Designing a minibinder against a streptococcal HAD-IA family hydrolase

How does a small protein hold on to a surface that is partly greasy and partly charged? Our site, on an HAD-IA family hydrolase from Streptococcus, offers prolines and a phenylalanine in its loops, with acidic and basic side chains on the helices nearby. Covering nonpolar groups frees them from water, but covering a charge is costly unless it finds a partner.

The target sequence is: MIFTHIFFDLDGTLIDSSEGIHNGFVQTFERLGLPVPSNKKIRTFMGPPLEVTFREEISEEGAAQAVQLYRDYYENKGQFEAHLYDGIKEVLEKLSQDPNKKIYITTSKNEPTARKMCKYLGITEFFDDIYGATPATFNKADVLQRAITENNANKDHSVIVGDTKYDMIGGKTVGIKTLAVTWGFGTNETLLEENPDFVADTSQELWNILK

Our starting binder, 74 residues long, is: QNERELLEEYEEYWEDEDGEYYHLEIEKYRQGDHLRFKVDMYSEDGEVTFDGVTEKEMEALYDRLRSEGFVRKR

Co-folded model of the target and the binder:
């Protein structure tokens, strides 16, 4: 199968945002004058809602202030404390240099924020365009369909690349191939339940599928 | 530069027949002569925030929710 149009999710697929999340928790405990939990403990905070975590770890009374301190940090700094997953920049470089391929971002992150993040990480130039959530097109399938329509993508030669079941569902909804990456936020179980057309465990496997 | 004046702050819960949901946290505010909204949308897939949303854009958001089969529960 040769793909001519490749649609990438952003967070958990191309970008590892765990550093900013970690730092958000650390600075929150520090600013409240509380002992900072271990790195291992903080990793357990990266799934549950912030309010649940802070109620359990601090108190019902302190949780609202903690959430606000975390969100202030994340909005102003933490979201930019992120990096590409290993090998991803090289994959994007090689794909962007292929004249027979167009590559895009299609993300449920709001579109202005997605563009700002890509600029910050220095990856904007690899993509033919960047699509994110807007009020009128806020779910994954809508964002993906808008990208397909605007670029006249041939669905038979198109693939969505993502790390959660929602990327797989989005691709199936619009009728394109699905490629699951296993290094992000989705579990292998939830990804495989959606019967992805392809699975990549490493950036090298991703490249071998997309080249 | 016009400071924003918070007019109203409220929440909405939208569900479809399969139990999929969107939880919206909405701030309606005035900035200069303009009515604007900040919308935090939560779903099982995650969170997205729109700021500076116009009344027309809010209507488009609601139209999209309805077209997907979502009904406001509260």
């Amino acid at each position: 199968m040769i793909f001519t149009h490749i649609f990438f999710d952003l967070d958990g697929t191309l970008i590892d945002s765990s550093e900013g999340i970690h730092n958000g928790f650390v600075q929150t405990f520090e600013r409240l004058g509380l002992p900072v939990p271990s790195n291992k403990k903080i990793r357990t905070f990266m799934g549950p809602p912030l309010e649940v975590t802070f109620r359990e770890e601090i108190s019902e009374e302190g949780a609202a202030q903690a959430v606000q301190l975390y969100r202030d940090y994340y909005e102003n700094k933490g979201q930019f404390e992120a990096h590409l997953y290993d090998g991803i920049k090289e994959v994007l470089e090689k794909l962007s240099q292929d004249p027979n391929k167009k590559i895009y971002i299609t993300t449920s992150k709001n579109e202005p924020t997605a563009r700002k993040m890509c600029k910050y990480l220095g990856i904007t130039e690899f993509f033919d365009d960047i699509y994110g959530a807007t009020p009128a097109t806020f779910n994954k399938a809508d964002v993906l369909q808008r990208a397909i329509t605007e670029n006249n993508a041939n669905k038979d030669h198109s693939v969505i690349v993502g790390d959660t079941k929602y990327d797989m569902i989005g691709g199936k909804t619009v009728g394109i191939k699905t490629l699951a990456v296993t290094w992000g936020f989705g579990t292998n179980e939830t990804l495989l339940e959606e019967n992805p057309d392809f699975v990549a465990d490493t950036s090298q496997e991703l490249w071998n599928i997309l080249k | 530069q016009n400071e924003r004046e918070l007019l109203e702050e409220y929440e909405e819960y939208w569900e479809d027949e399969d139990g999929e949901y969107y939880h919206l946290e909405i701030e309606k505010y005035r900035q200069g002569d303009h009515l604007r909204f900040k919308v935090d949308m939560y779903s099982e897939d995650g969170e997205v925030t729109f700021d500076g949303v116009t009344e027309k854009e809010m209507e488009a958001l609601y139209d999209r929710l309805r077209s997907e089969g979502f009904v406001r529960k509260r």

All structures and binding changes here are computed by a model that predicts and judges the interface, with nothing measured at the bench.

At the start, the binder meets the target with several strands, a loop and a helix. Its fourth strand runs past target N110, its helix lies along target P135, A136 and F138, and its loop reaches target Y166. Each variant makes one or more swaps in the running best and is compared with it.

We begin with V48D/R64A, which is far less likely to bind, by the model. Binder V48, on the fourth strand, rests against target N110, while R64, on the helix, touches target F138 and forms a salt bridge with D142. After the swaps, the binder cannot be placed reliably. Adding a charge beside N110 and removing the arginine could each be costly, and we cannot separate them.

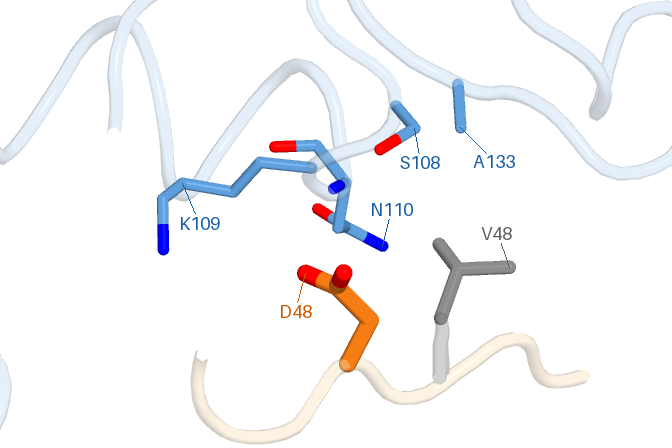
V48D beside target S108, K109, N110 and A133, with the old side chain gray, the new one orange and target residues blue. Only one of the repeated predictions is pictured each time, with dashes for its possible hydrogen bonds; a bond that most other predictions lack is treated as absent in the text.

F50N is expected to hurt severely. From the binder's fourth strand, the phenylalanine nestles among target N110, A133, T134, P135 and F138. With asparagine there, no dependable arrangement of the complex emerges. A small polar amide is presumably a poor substitute for a broad ring against this largely nonpolar patch.

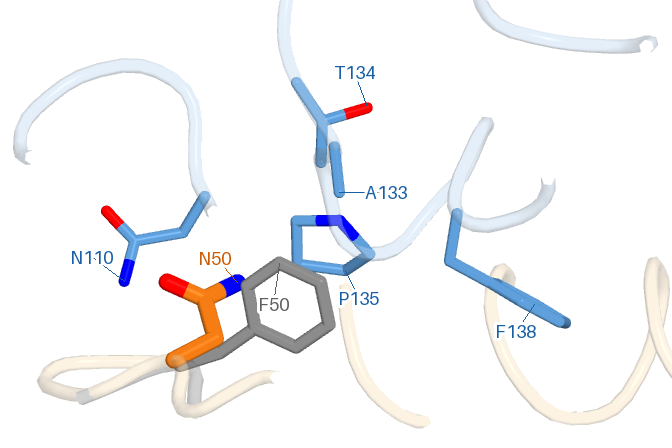
F50N, overlaid on the earlier design's pose, with target N110, A133, T134, P135 and F138.

With E44T/F50V, the model again makes binding far less likely. Binder E44, in a loop, only grazes target Y166, whereas F50 is deeply engaged, and the variant's position is too uncertain to read new contacts. Valine is nonpolar but much shorter than phenylalanine, so I suspect the missing ring, although the loop swap may contribute.

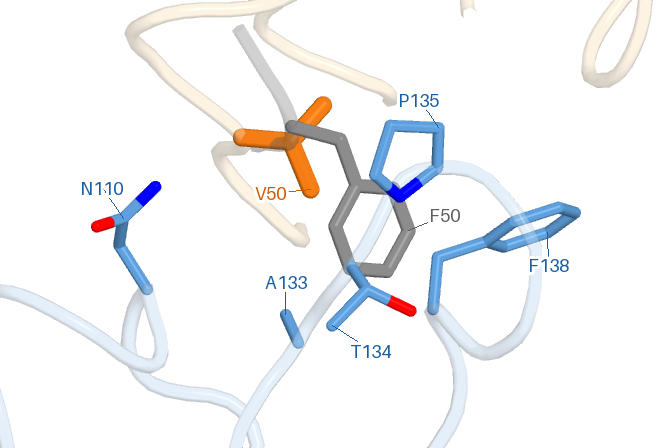
F50V among target N110, A133, T134, P135 and F138.

Now take D45E, which is expected to help. This binder loop residue lies against target Y166 both before and after. Glutamate keeps the charge and adds a methylene, so its extra reach may allow a more comfortable fit, but the contacts themselves show no clear cause. This variant becomes the running best.

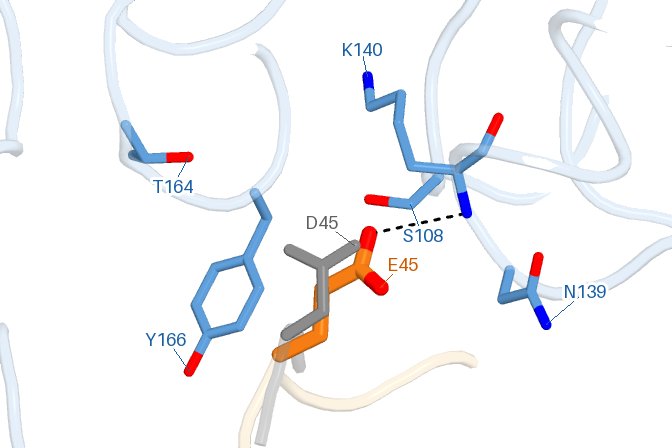
D45E with target S108, N139, K140, T164 and Y166.

E57A leaves the predicted chance of binding about the same. On the binder's helix, alanine touches target P135 just as glutamate does, suggesting that this contact has little need for a carboxylate. Elsewhere, binder D40 stops leaning on target R71, at no evident net cost. We keep E57.

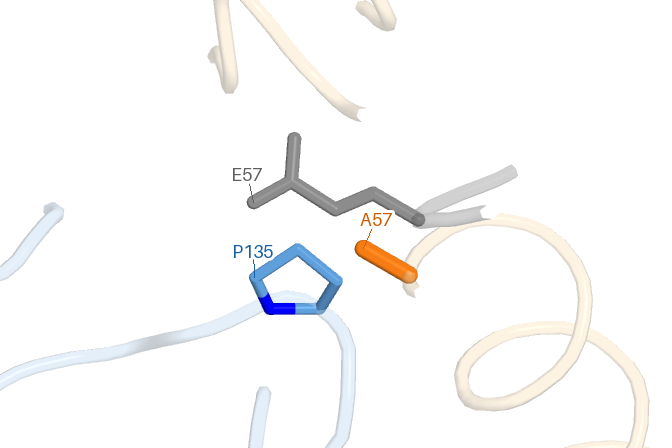
E57A next to target P135.

The F50T variant is much less likely to bind, by the model. The binder gives up the ring that spans target N110 and the stretch from A133 to F138, and it has no trustworthy placement. Threonine, like asparagine and valine, is probably too small to cover that surface.

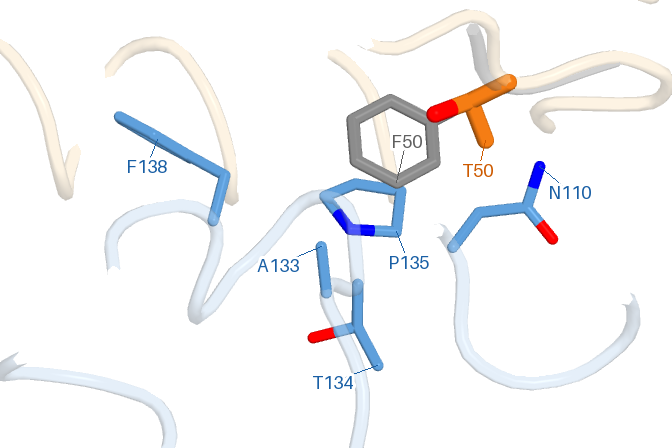
F50T, superimposed on the earlier design's pose, with target N110, A133, T134, P135 and F138.

For D40Y, the model says binding is more likely. Aspartate on the binder's third strand touches target R71 and forms a salt bridge with it. Tyrosine gives up the charge pairing, but still lies against R71 and adds a hydrogen bond to target E75. A ring tipped with a hydroxyl plausibly suits these oppositely charged neighbors better than an acid does. Meanwhile, binder Y42 meets target P49, and binder L61 leaves target F138. We carry Y40 forward with E45.

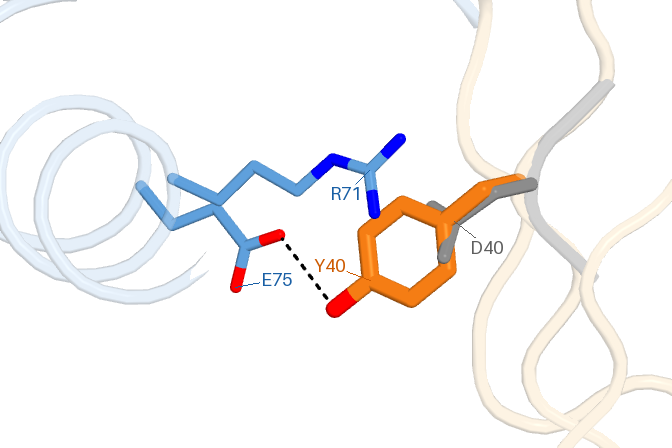
D40Y beside target R71 and E75.

Together, M41A/E47R are expected to hurt. Binder M41, on the third strand, rests on target F138, while alanine makes no lasting contact. Binder E47, on the fourth strand, pairs with target R71. Arginine instead touches target L50 and hydrogen bonds to the target backbone at F45 and P48. Binder E45 also trades a hydrogen bond it now has with target S108 for one to the K140 backbone. The new contacts apparently fail to repay the losses, though we cannot blame either swap alone.

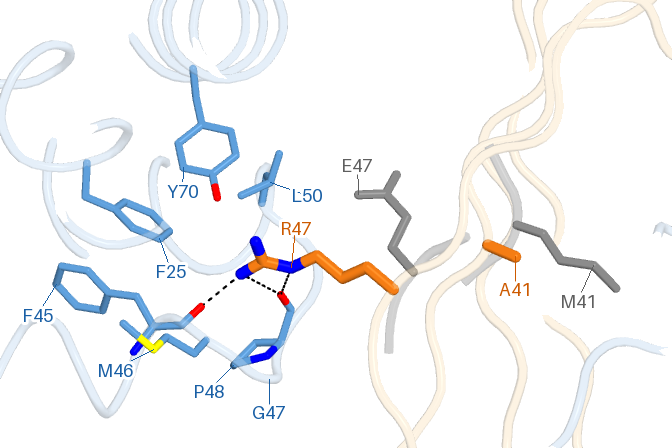
E47R and M41A, with target residues including F45, P48, L50 and Y70.

Y22R/E45L makes binding far less likely in the model. Binder Y22, on the second strand, sits against target F138, which arginine hardly reaches. In the binder's loop, leucine keeps the contact with target Y166 but cannot make glutamate's hydrogen bond to S108. A backbone hydrogen bond between binder E44 and target Y166 also goes, while binder E68 gains a hydrogen bond to target N139. The damage could come from poorer aromatic packing, a looser loop, or both.

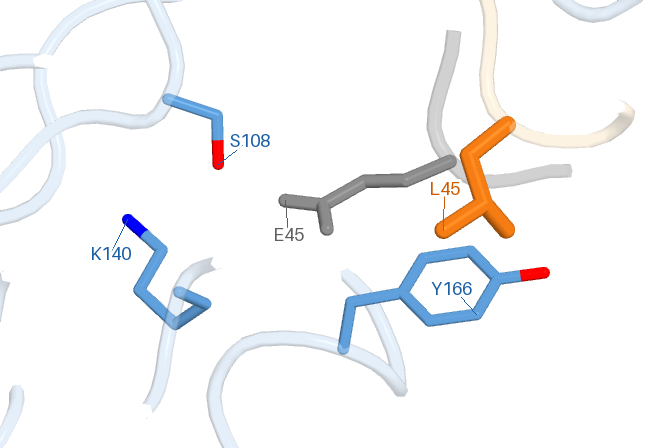
E45L near target S108, K140 and Y166.

A60S is expected neither to help nor to hurt. Either side chain on the binder's helix touches target A136. There seems to be room for a hydroxyl but no reward for it, so alanine stays.

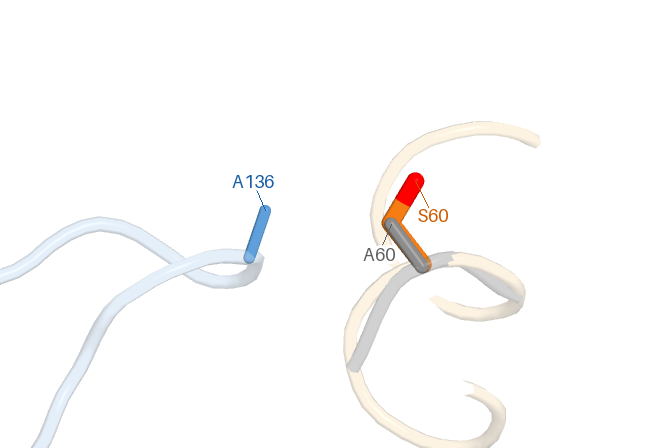
A60S against target A136.

When we make Y40E, the design is less likely to bind, by the model. Glutamate restores a salt bridge from this third-strand position to target R71, but loses the tyrosine's packing and its hydrogen bond to target E75. Salt bridges from binder E25 to target R71 and from binder K38 to target E75 disappear too, as does the contact of binder Y42 with target P49. Both acids trail tyrosine here, perhaps because a charge drawn to R71 must also sit near E75.

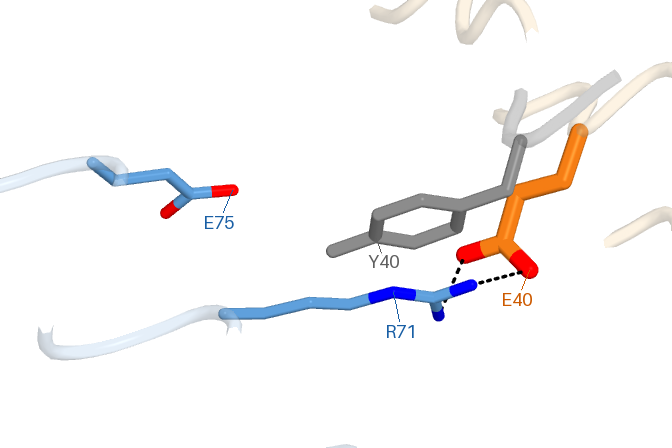
Y40E with target R71 and E75.

The pair Y42T/E68L is expected to help. On the binder's third strand, threonine preserves tyrosine's contact with target P49. On its helix, E68 has no consistent partner, whereas leucine settles against target F138. Binder E25 also ceases to sit near the like-charged target E51, although the backbone hydrogen bond from binder E44 to target Y166 is lost. Extra nonpolar cover for F138 is an attractive explanation, but the credit belongs to the pair. Both swaps join the running best.

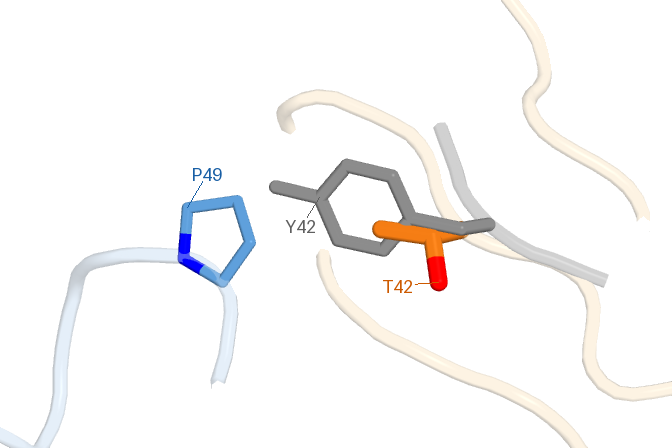
Y42T beside target P49.

M41Y lowers the modelled likelihood of binding. Tyrosine on the binder's third strand keeps methionine's contact with target F138 and even hydrogen bonds to that residue's backbone, but binder V53 loses touch with target P135. The rigid ring may disturb a fit that flexible methionine accommodates. An added hydrogen bond, you see, need not improve the whole interface.

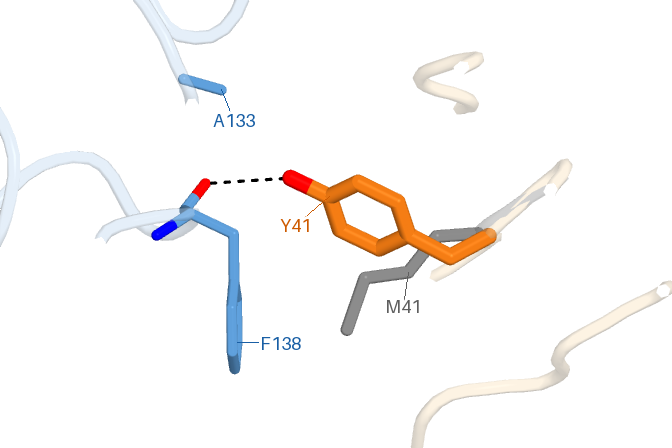
M41Y near target A133 and F138.

With E47Q, the model finds binding about as likely as before. The salt bridge from the binder's fourth strand to target R71 becomes a hydrogen bond. A neutral acceptor appears to serve the arginine about as well as a charged one, and the running best retains glutamate.

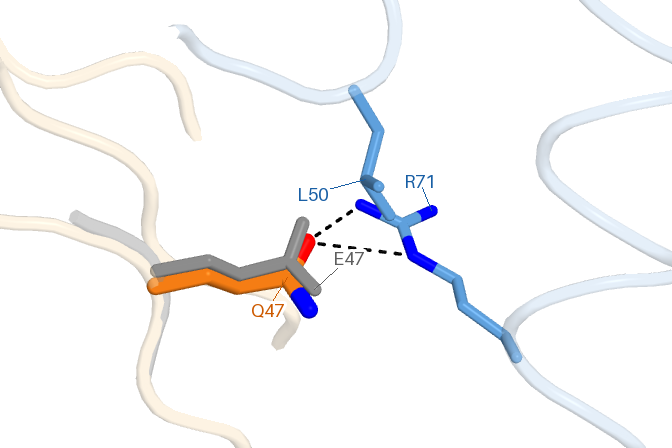
E47Q with target L50 and R71.

F50I is expected to hurt. Isoleucine on the binder's fourth strand still touches target T134 and P135, but no longer N110, A133 or F138. Its neighbors suffer too: binder V48 comes away from target N110, and binder T49 loses its backbone hydrogen bond there. The bond from binder E45 to target S108 also goes. Even a sizable nonpolar side chain falls short, which suggests that the ring's flat shape and reach matter.

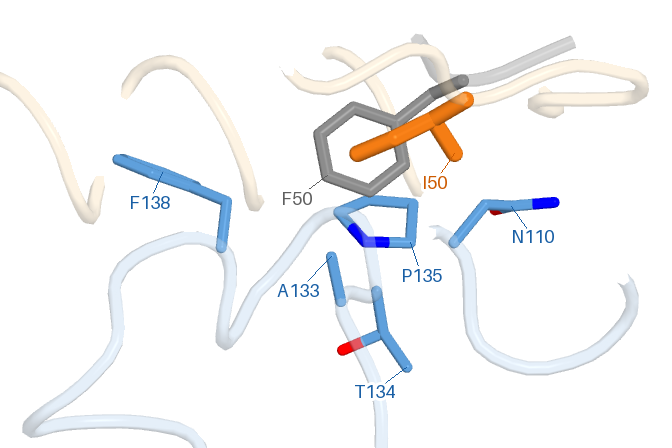
F50I among target N110, A133, T134, P135 and F138.

H23D makes little difference to predicted binding. Histidine on the binder's second strand only brushes target E51, and aspartate has no regular contact. Binder E25 ends up near the like charge of E51, apparently without much penalty. We stay with histidine.

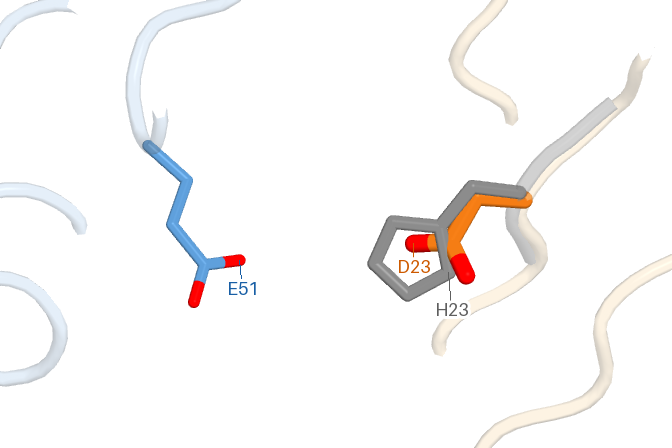
H23D near target E51.

The R30L variant is about as likely to bind as the running best, by the model. Neither side chain at this position on the binder's second strand keeps contact with the target, which probably explains why removing a charge matters so little. The swap is not carried forward.

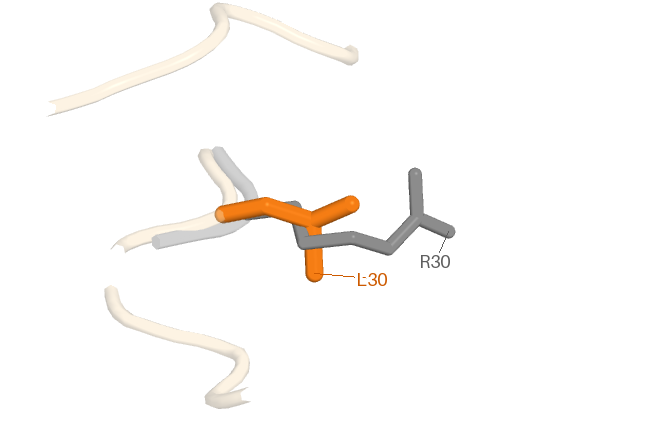
R30L, with no target residue close enough to be drawn.

For T42L, the expected effect on binding is roughly neutral. Threonine on the binder's third strand touches target P49, while leucine gives that up and just skims target R71. The proline contact therefore seems dispensable in this setting, and threonine remains.

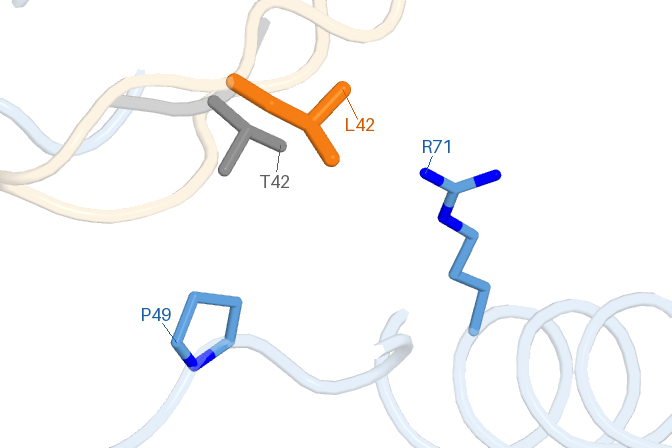
T42L with target P49 and R71.

The best design overall is thus D40Y/Y42T/D45E/E68L, which is far more likely to bind than the start, by the model, and has a confidently predicted interface.

Its sequence is: QNERELLEEYEEYWEDEDGEYYHLEIEKYRQGDHLRFKVYMTSEEGEVTFDGVTEKEMEALYDRLRSLGFVRKR

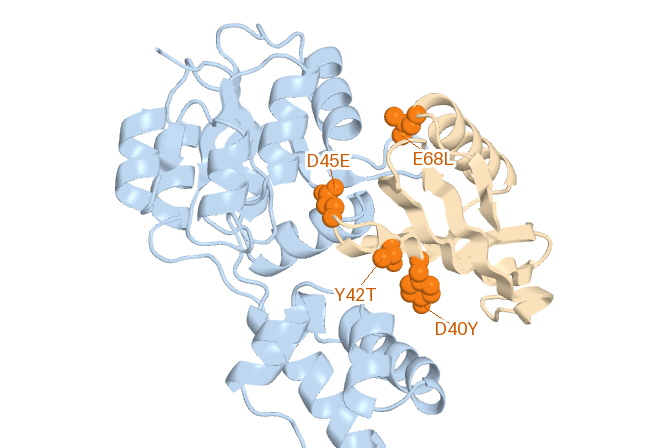
The whole final complex, with the target pale blue, the binder pale orange and side chains that differ from the start as orange spheres.

So what does this target want? Above all, the predictions favor phenylalanine at binder position 50, against target N110, A133, T134, P135 and F138. Around it they favor broad, mostly nonpolar cover. Binder Y22, M41, R64, L65 and L68 gather on target F138, and binder V53, E57 and L61 on target P135. Polar links accompany this packing, from the backbone of binder T49 to target N110 and from binder R64 to target D142.

Toward the target's charged helix, the predictions prefer tyrosine at binder position 40, where it serves both R71 and E75, and accept either glutamate or glutamine at 47. In the binder's loop, they prefer glutamate to aspartate at 45, near target S108 and Y166. Binder positions 23, 30, 42, 57 and 60 tolerate the single swaps tried.

The things to avoid, by the model, are smaller side chains at binder position 50, an acid at 40 and tyrosine at 41. The combinations V48D/R64A, M41A/E47R and Y22R/E45L are also disfavored. Each weakens a contact with target F138 while changing something else, so keeping that ring well covered is a reasonable inference, though those variants do not isolate it.